Q: What is the target?

A: A Toll/interleukin-1 receptor domain-containing protein from cyanobacteria, possibly just one domain. The binder is a nanobody.

Q: These are the starting sequences, each numbered sequentially along its chain.

Target: MSFIFISYSRQDQAYVSTLVQALQSHRLPVWIDDRIDYGTTWPRVIQDHLEQCAVFVVVMSPRSEDSHWVQCELSLALELKKPIFPLLLEGRRWLSVAAIQSVDVLGGQLPPARFFDTVRGYFPTATVAESLPV

Nanobody: QVQLQESGGGLVQAGGSLRLSCAASGSSLSNYGAGWYRQAPGKQRELVAHSLSDDFSIYADSVKGRFTISRDNAKNTVYLQMNSLKPEDTAVYYCNAVRYSRRAGEIQYWGQGTQVTVSS

Structure prediction before any mutation:
Amino acid sequence: MSFIFISYSRQDQAYVSTLVQALQSHRLPVWIDDRIDYGTTWPRVIQDHLEQCAVFVVVMSPRSEDSHWVQCELSLALELKKPIFPLLLEGRRWLSVAAIQSVDVLGGQLPPARFFDTVRGYFPTATVAESLPV
Amino acid sequence: QVQLQESGGGLVQAGGSLRLSCAASGSSLSNYGAGWYRQAPGKQRELVAHSLSDDFSIYADSVKGRFTISRDNAKNTVYLQMNSLKPEDTAVYYCNAVRYSRRAGEIQYWGQGTQVTVSS
Repeated sequence: MSFIFISYSRQDQAYVSTLVQALQSHRLPVWIDDRIDYGTTWPRVIQDHLEQCAVFVVVMSPRSEDSHWVQCELSLALELKKPIFPLLLEGRRWLSVAAIQSVDVLGGQLPPARFFDTVRGYFPTATVAESLPV
Repeated sequence: QVQLQESGGGLVQAGGSLRLSCAASGSSLSNYGAGWYRQAPGKQRELVAHSLSDDFSIYADSVKGRFTISRDNAKNTVYLQMNSLKPEDTAVYYCNAVRYSRRAGEIQYWGQGTQVTVSS
């Protein structure tokens, strides 16, 4: 069972909440990292989810650019050869993903419809009412 | 608070090897991701290698196959074994310890740095 992994700075959580709602409204499975419980080191659960995700989304901003954990998540996603979708929320595009076409979401706009269609192609036809256990 | 002290830097000829050490005090490194960044003059600091967990580390593409990060939890120390050194590896190498807290966000600690100079 696969899903979208979203890598972002907590300082951009307001935007990411709207993005998650939009992905869910398109019935795209999203794993939401609350990060409440790990406070010290790289949790195994993050590594496992990065290894299992079908799509990796990174929200690019000056805050996520300076985030050690976002940069490590991106480095792992690149090493694992995951499909990567850079979303430019603020600032400039990163050199580390310069070869990948990014999606402009400047000013906090949602991605265009073609983004959701493209991401959908990494998932099989979903059955209605599928959800992750709590 | 964790305090980090690097050692093992110096001058080495191209093709040579060095082993950097980073000793931590004040807190156990087992509670942190720990690793190495470097900064050459006029350049931005860049990730070199990081031990994110006991069984997972990441490496910059430029050092893969030449550098190896390891930990010794009993000595509260992280190491960087640097083989097949090249002049472009010349930089100040900084030990870095990182933890994540929901309230505080990402918290990073840095050593003072140790100079590595690779001569041709």

Where is the site?

A: On the target's helical stretches around residues 42–50 and 66–76, and nearby loops. All structures and binding effects here are computed, not measured.

Q: The starting nanobody has no reliable pose, hence no known contacts. Do you estimate that S53→K in CDR2 with S101→D in CDR3 strengthens, weakens or preserves binding?

A: Weakens, by this estimate. There is still no dependable pose to explain why.

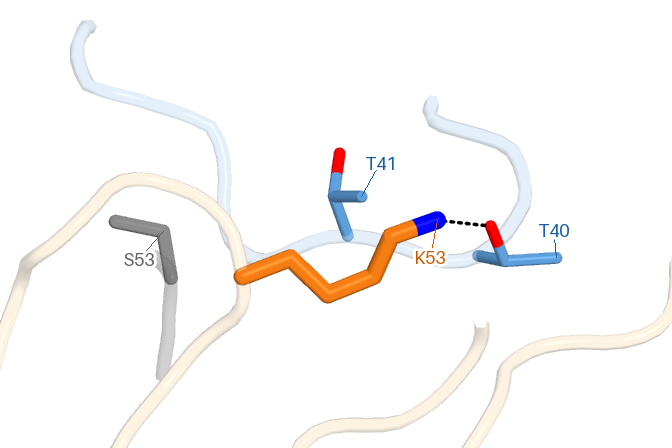
S53→K near target T40 and T41, the old binder overlaid on the new pose, with the old side chain gray, the new orange and target residues blue. In every panel, a dashed line is a polar contact in that particular model; a bond that most other predictions lack is treated as absent in the text.

Q: Is a mutant with G33→S in CDR1 and F56→W in CDR2 predicted to be a poorer binder?

A: No, it is predicted to be far better, and becomes the parent sequence. S33 hydrogen-bonds to target H68 and touches W69. W56 lies against target P43, I46, Q47, L50, W69, C72, E73 and L76. Its broad ring plausibly suits this largely nonpolar patch, though the mutations share the credit.

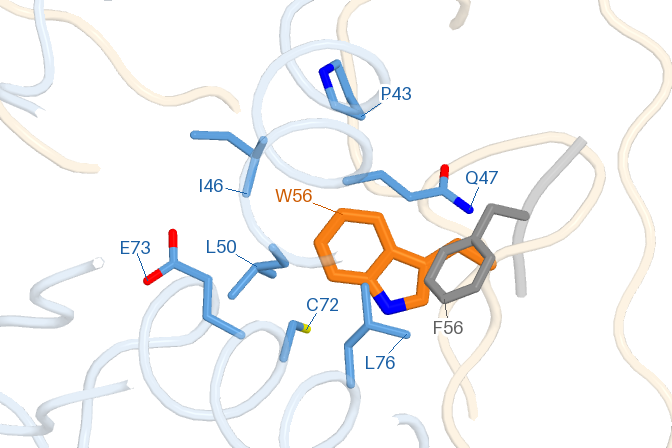
F56→W among target P43, I46, L50 and L76.

Q: S101 hydrogen-bonds to target D37. Would one anticipate weaker predicted binding from S101→D with the reversal W56→F?

A: Yes, weaker binding is predicted. The pose shifts, F56 reaches only target W42, Q47 and L76, and D101 has no lasting contact. Lost ring area and repulsion from D37 may both contribute.

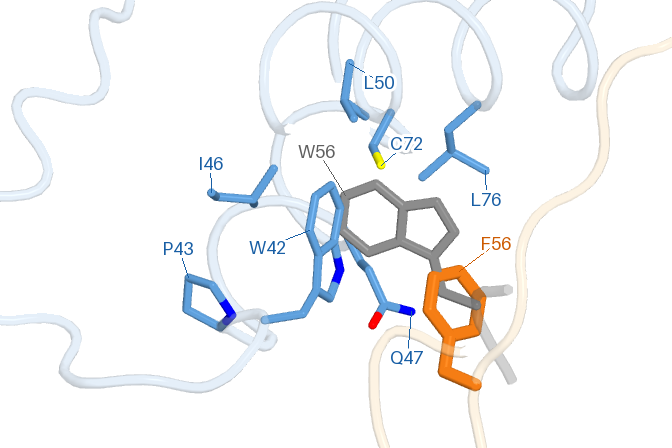
W56→F near target W42, Q47 and L76.

Q: I58 rests against target C72. What is your estimate for I58→L?

A: Predicted binding is roughly preserved, so the parent sequence stays. L58 just grazes target C72 and S75, while binder R102 gains a salt bridge to target E73.

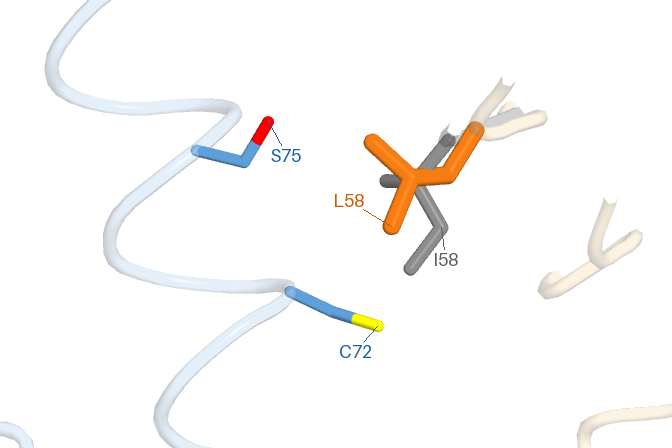
I58→L beside target C72 and S75.

Q: In CDR3, R102 hydrogen-bonds to target R10, D33 and D37, and E106 to S67 and the H68 and W69 backbone. Is R102→Y with E106→H expected to be a poorer binder?

A: Yes, predicted to be far poorer, with no reliable pose. Removing both charges probably dismantles these polar anchors.

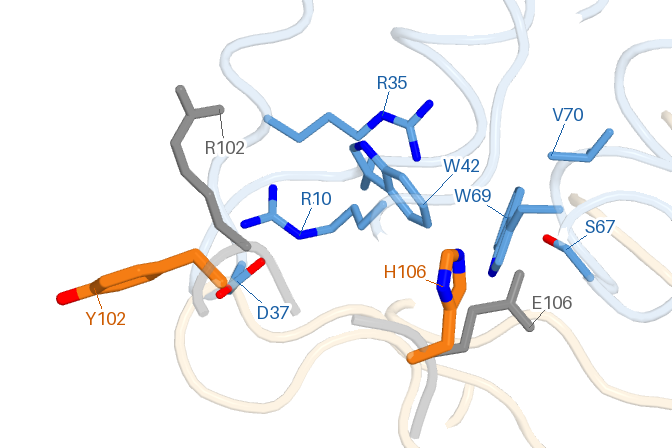
R102→Y and E106→H overlaid on the earlier pose, near target R10, D37, S67 and W69.

Q: S33 bonds to target H68; Y100 bonds to R10 and touches W69. Would one anticipate weaker computed binding from S33→Y with Y100→D?

A: Yes, it is predicted to be much weaker. D100 forms salt bridges with target R10 and R35, but Y33 loses H68 and moves against P43, W69, C72 and E73. Binder W56 loses target I46 and L50, suggesting that the tyrosine crowds it.

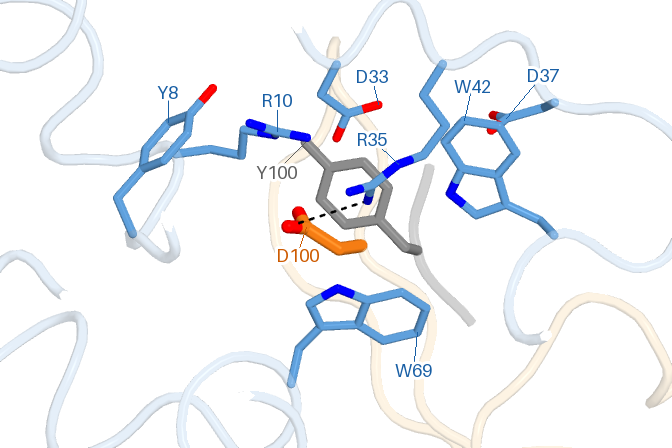
Y100→D near target R10, R35 and W69.

Q: H50 in CDR2 touches target H68. How do you estimate H50→K with Y100→D affects binding?

A: It weakens, by this estimate. K50 gains a hydrogen bond to target H68, and D100 pairs with R10. The contacts don't explain the decline.

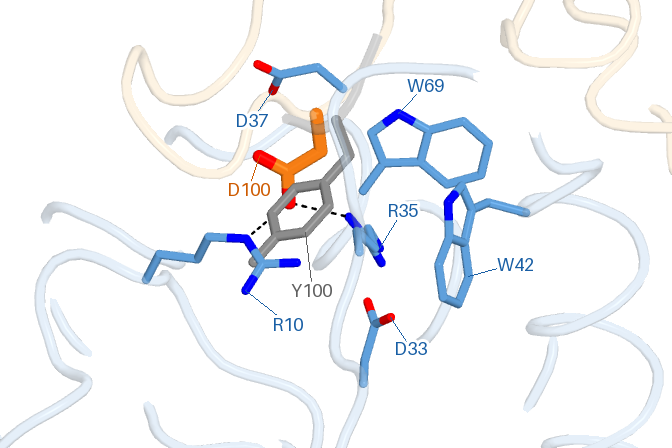
Y100→D near target R10 and W69.

Q: D55 forms a salt bridge with target R44 and a hydrogen bond to Q47. Is D55→T with S33→L modelled as a poorer binder?

A: Yes, in the prediction. T55 keeps Q47, and binder D54 takes over R44. L33 touches target H68, W69 and C72 but cannot hydrogen-bond. W56 loses target I46, L50 and W69, perhaps again through crowding.

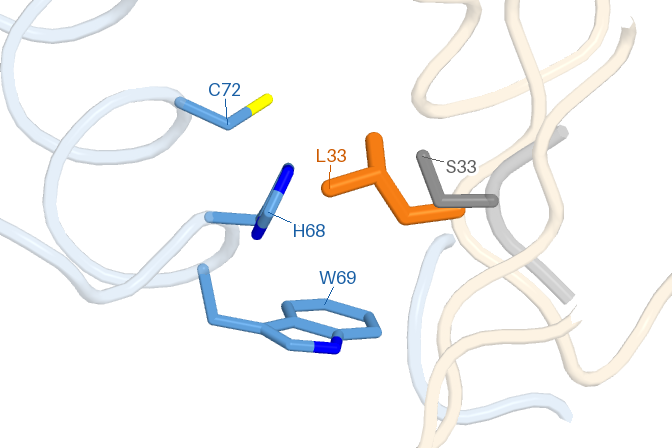
S33→L against target H68, W69 and C72.

Q: S33 holds target H68, and W56 covers the nonpolar patch. Is weaker binding expected from S33→D with W56→L?

A: Yes, it is computed to be far weaker, with no trustworthy pose. Leucine probably covers too little, and aspartate may be costly to bury beside target W69.

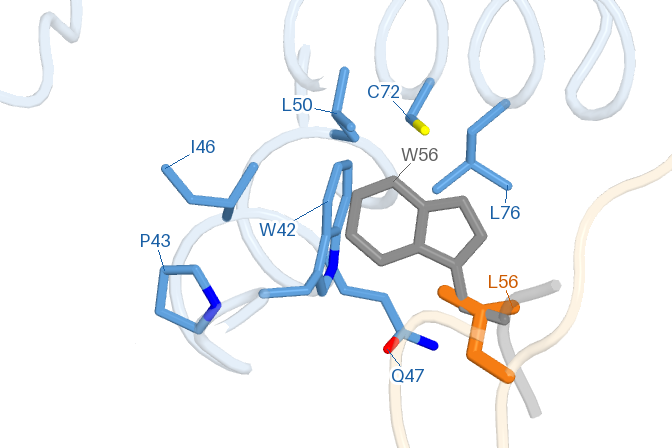
W56→L near target P43, I46, L50 and L76.

Q: What is your estimate for S33→P alone, at that contact with target H68 and W69?

A: Binding weakens greatly, by this estimate, and no pose is reliable. Proline lacks the hydroxyl and may distort the backbone.

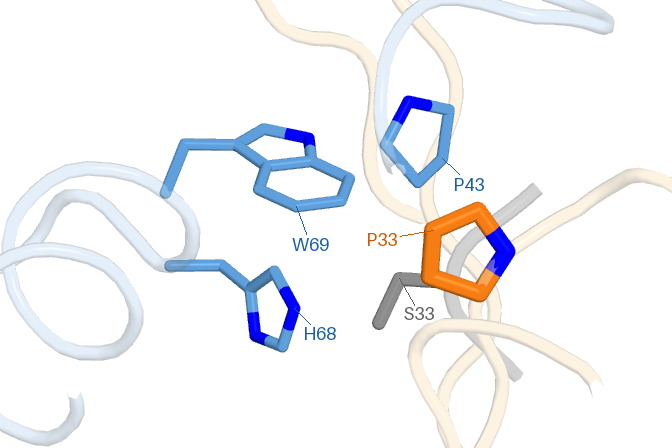
S33→P near target P43, H68 and W69.

Q: D55 engages target R44 and Q47, and S101 engages D37. Is D55→Y with S101→N predicted to be a poorer binder?

A: Yes, computed to be far poorer, without a settled pose. Larger side chains may fit these polar contacts badly, though either mutation could be responsible.

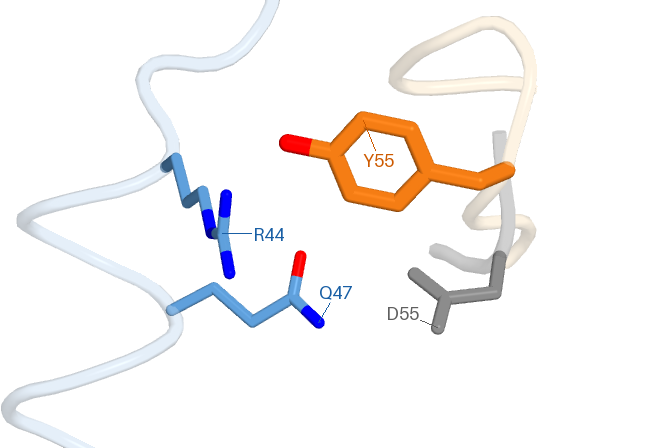
D55→Y near target R44 and Q47.

Q: S33 bonds to target H68, and R102 to R10, D33 and D37. Would one anticipate weaker predicted binding from S33→T with R102→K?

A: Yes, it is expected to be much weaker. T33 touches only target W69, and K102 merely brushes I36. Keeping a hydroxyl and a positive charge seems insufficient; shape probably matters too.

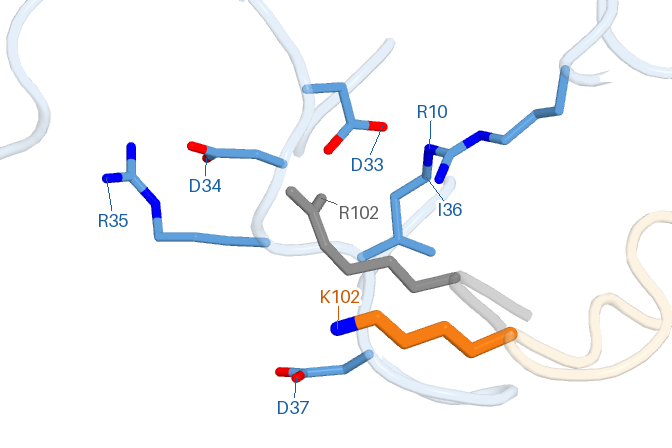
R102→K near target D33, I36 and D37.

Q: G105 in CDR3 has no lasting target contact. How do you estimate G105→P affects binding?

A: It strengthens, by this estimate, and joins the parent sequence. P105 makes no steady contact either, but binder N31 and V98 gain hydrogen bonds to target W42 and W69, respectively. Proline may stiffen the loop in a useful shape.

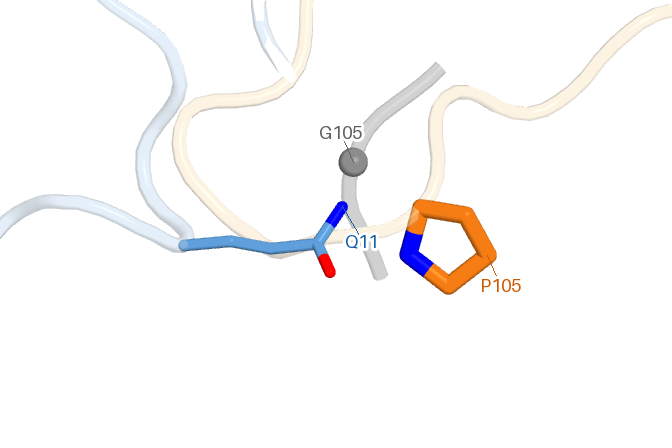
G105→P near target Q11, with the old binder overlaid on the new pose.

Q: A104 grazes target R10, and W56 still spans I46 to L76. Is A104→Y with W56→F expected to be a poorer binder?

A: Yes, as modelled. Y104 hydrogen-bonds to target Q11, but the pose shifts and F56 touches only P43, Q47 and L76. The smaller ring is a likely cause.

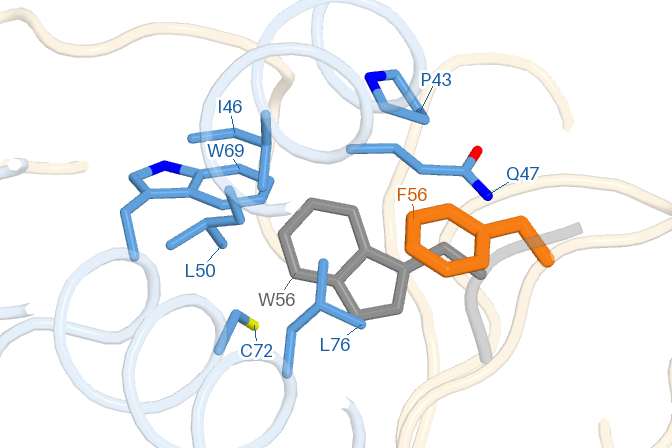
W56→F near target P43, Q47 and L76.

Q: L52 in CDR2 lies against target W69 and C72. Is weaker binding expected from L52→A with W56→F?

A: Yes, weaker binding is predicted. A52 touches target W42 and C72, and F56 touches W42, S75 and L76. Both lose W69, so shrinking them probably loosens the fit.

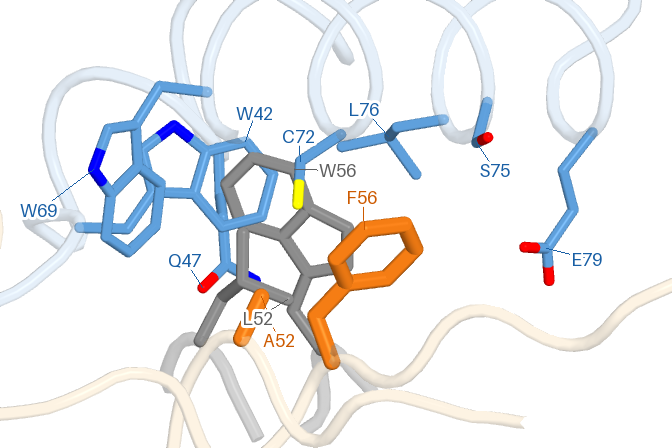
L52→A and W56→F near target W42, W69, C72 and L76.

Q: And your estimate for L52→F alone?

A: Binding weakens, by this estimate. F52 keeps target W69 and C72 and adds H68, but W56 loses target L50. The ring may nudge its neighbor out of place.

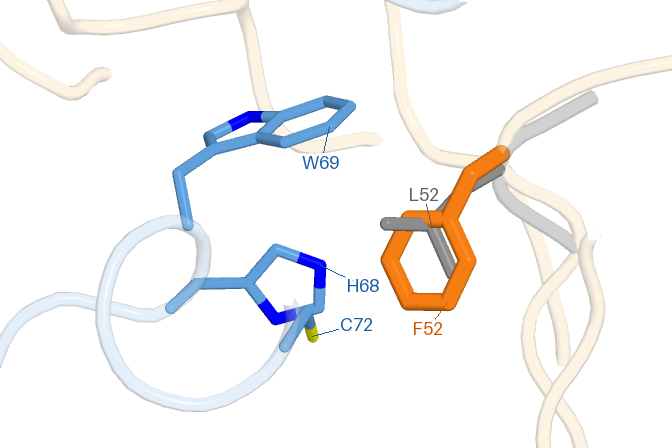
L52→F against target H68, W69 and C72.

Q: I58 now grazes target C72 and S75, while Y100 bonds to D33 and touches W42 and W69. Is I58→L with Y100→N modelled as a poorer binder?

A: No, it is predicted to be better, and both mutations are kept. L58 rests on target C72. N100 hydrogen-bonds to the backbone of target Y38 and G39 and touches W42, P43 and W69. Since I58→L was neutral earlier, asparagine may contribute more, perhaps by letting CDR3 settle against that loop, but it is never tested alone.

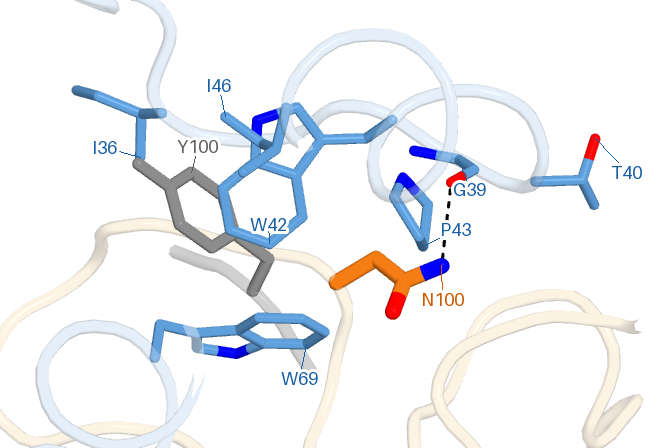
Y100→N near target G39, W42, P43 and W69.

Q: Which design is best overall?

A: That last mutant, carrying G33→S, F56→W, I58→L, Y100→N and G105→P. It has a confident pose and far better predicted binding than the start.

Its sequence: QVQLQESGGGLVQAGGSLRLSCAASGSSLSNYSAGWYRQAPGKQRELVAHSLSDDWSLYADSVKGRFTISRDNAKNTVYLQMNSLKPEDTAVYYCNAVRNSRRAPEIQYWGQGTQVTVSS

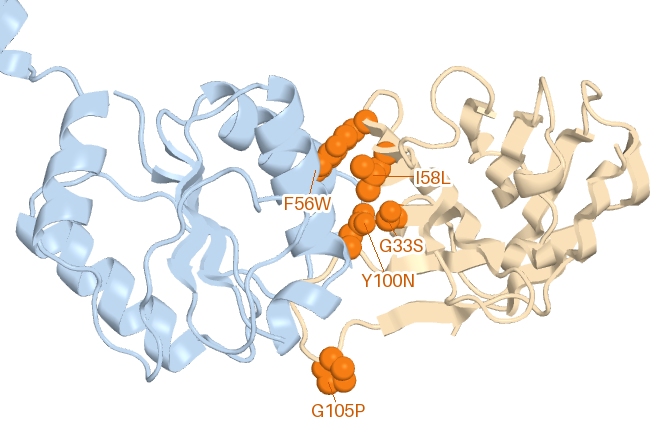
The final complex, target pale blue and binder pale orange, with side chains that differ from the start as orange spheres.

Q: What does this target want from a binder?

A: The predictions favor tryptophan at 56 across the target's nonpolar helical patch, medium aliphatic side chains at 52 and 58 against target C72, and serine at 33 bonding to target H68.

In CDR3, they favor proline at 105 and neutral polar N100 and S101 along the target's I36–G39 loop. Binder R102 and R103 form salt bridges with target E73 and D37, respectively, while E106 bonds to target S67–W69.

They disfavor a smaller side chain at 56, an aromatic at 52, aspartate at 100 or 101, and every tested replacement of S33 or R102, though most of that evidence comes from paired mutations. A new salt bridge or hydrogen bond is no guarantee of better predicted binding, especially when W56 loses its hold.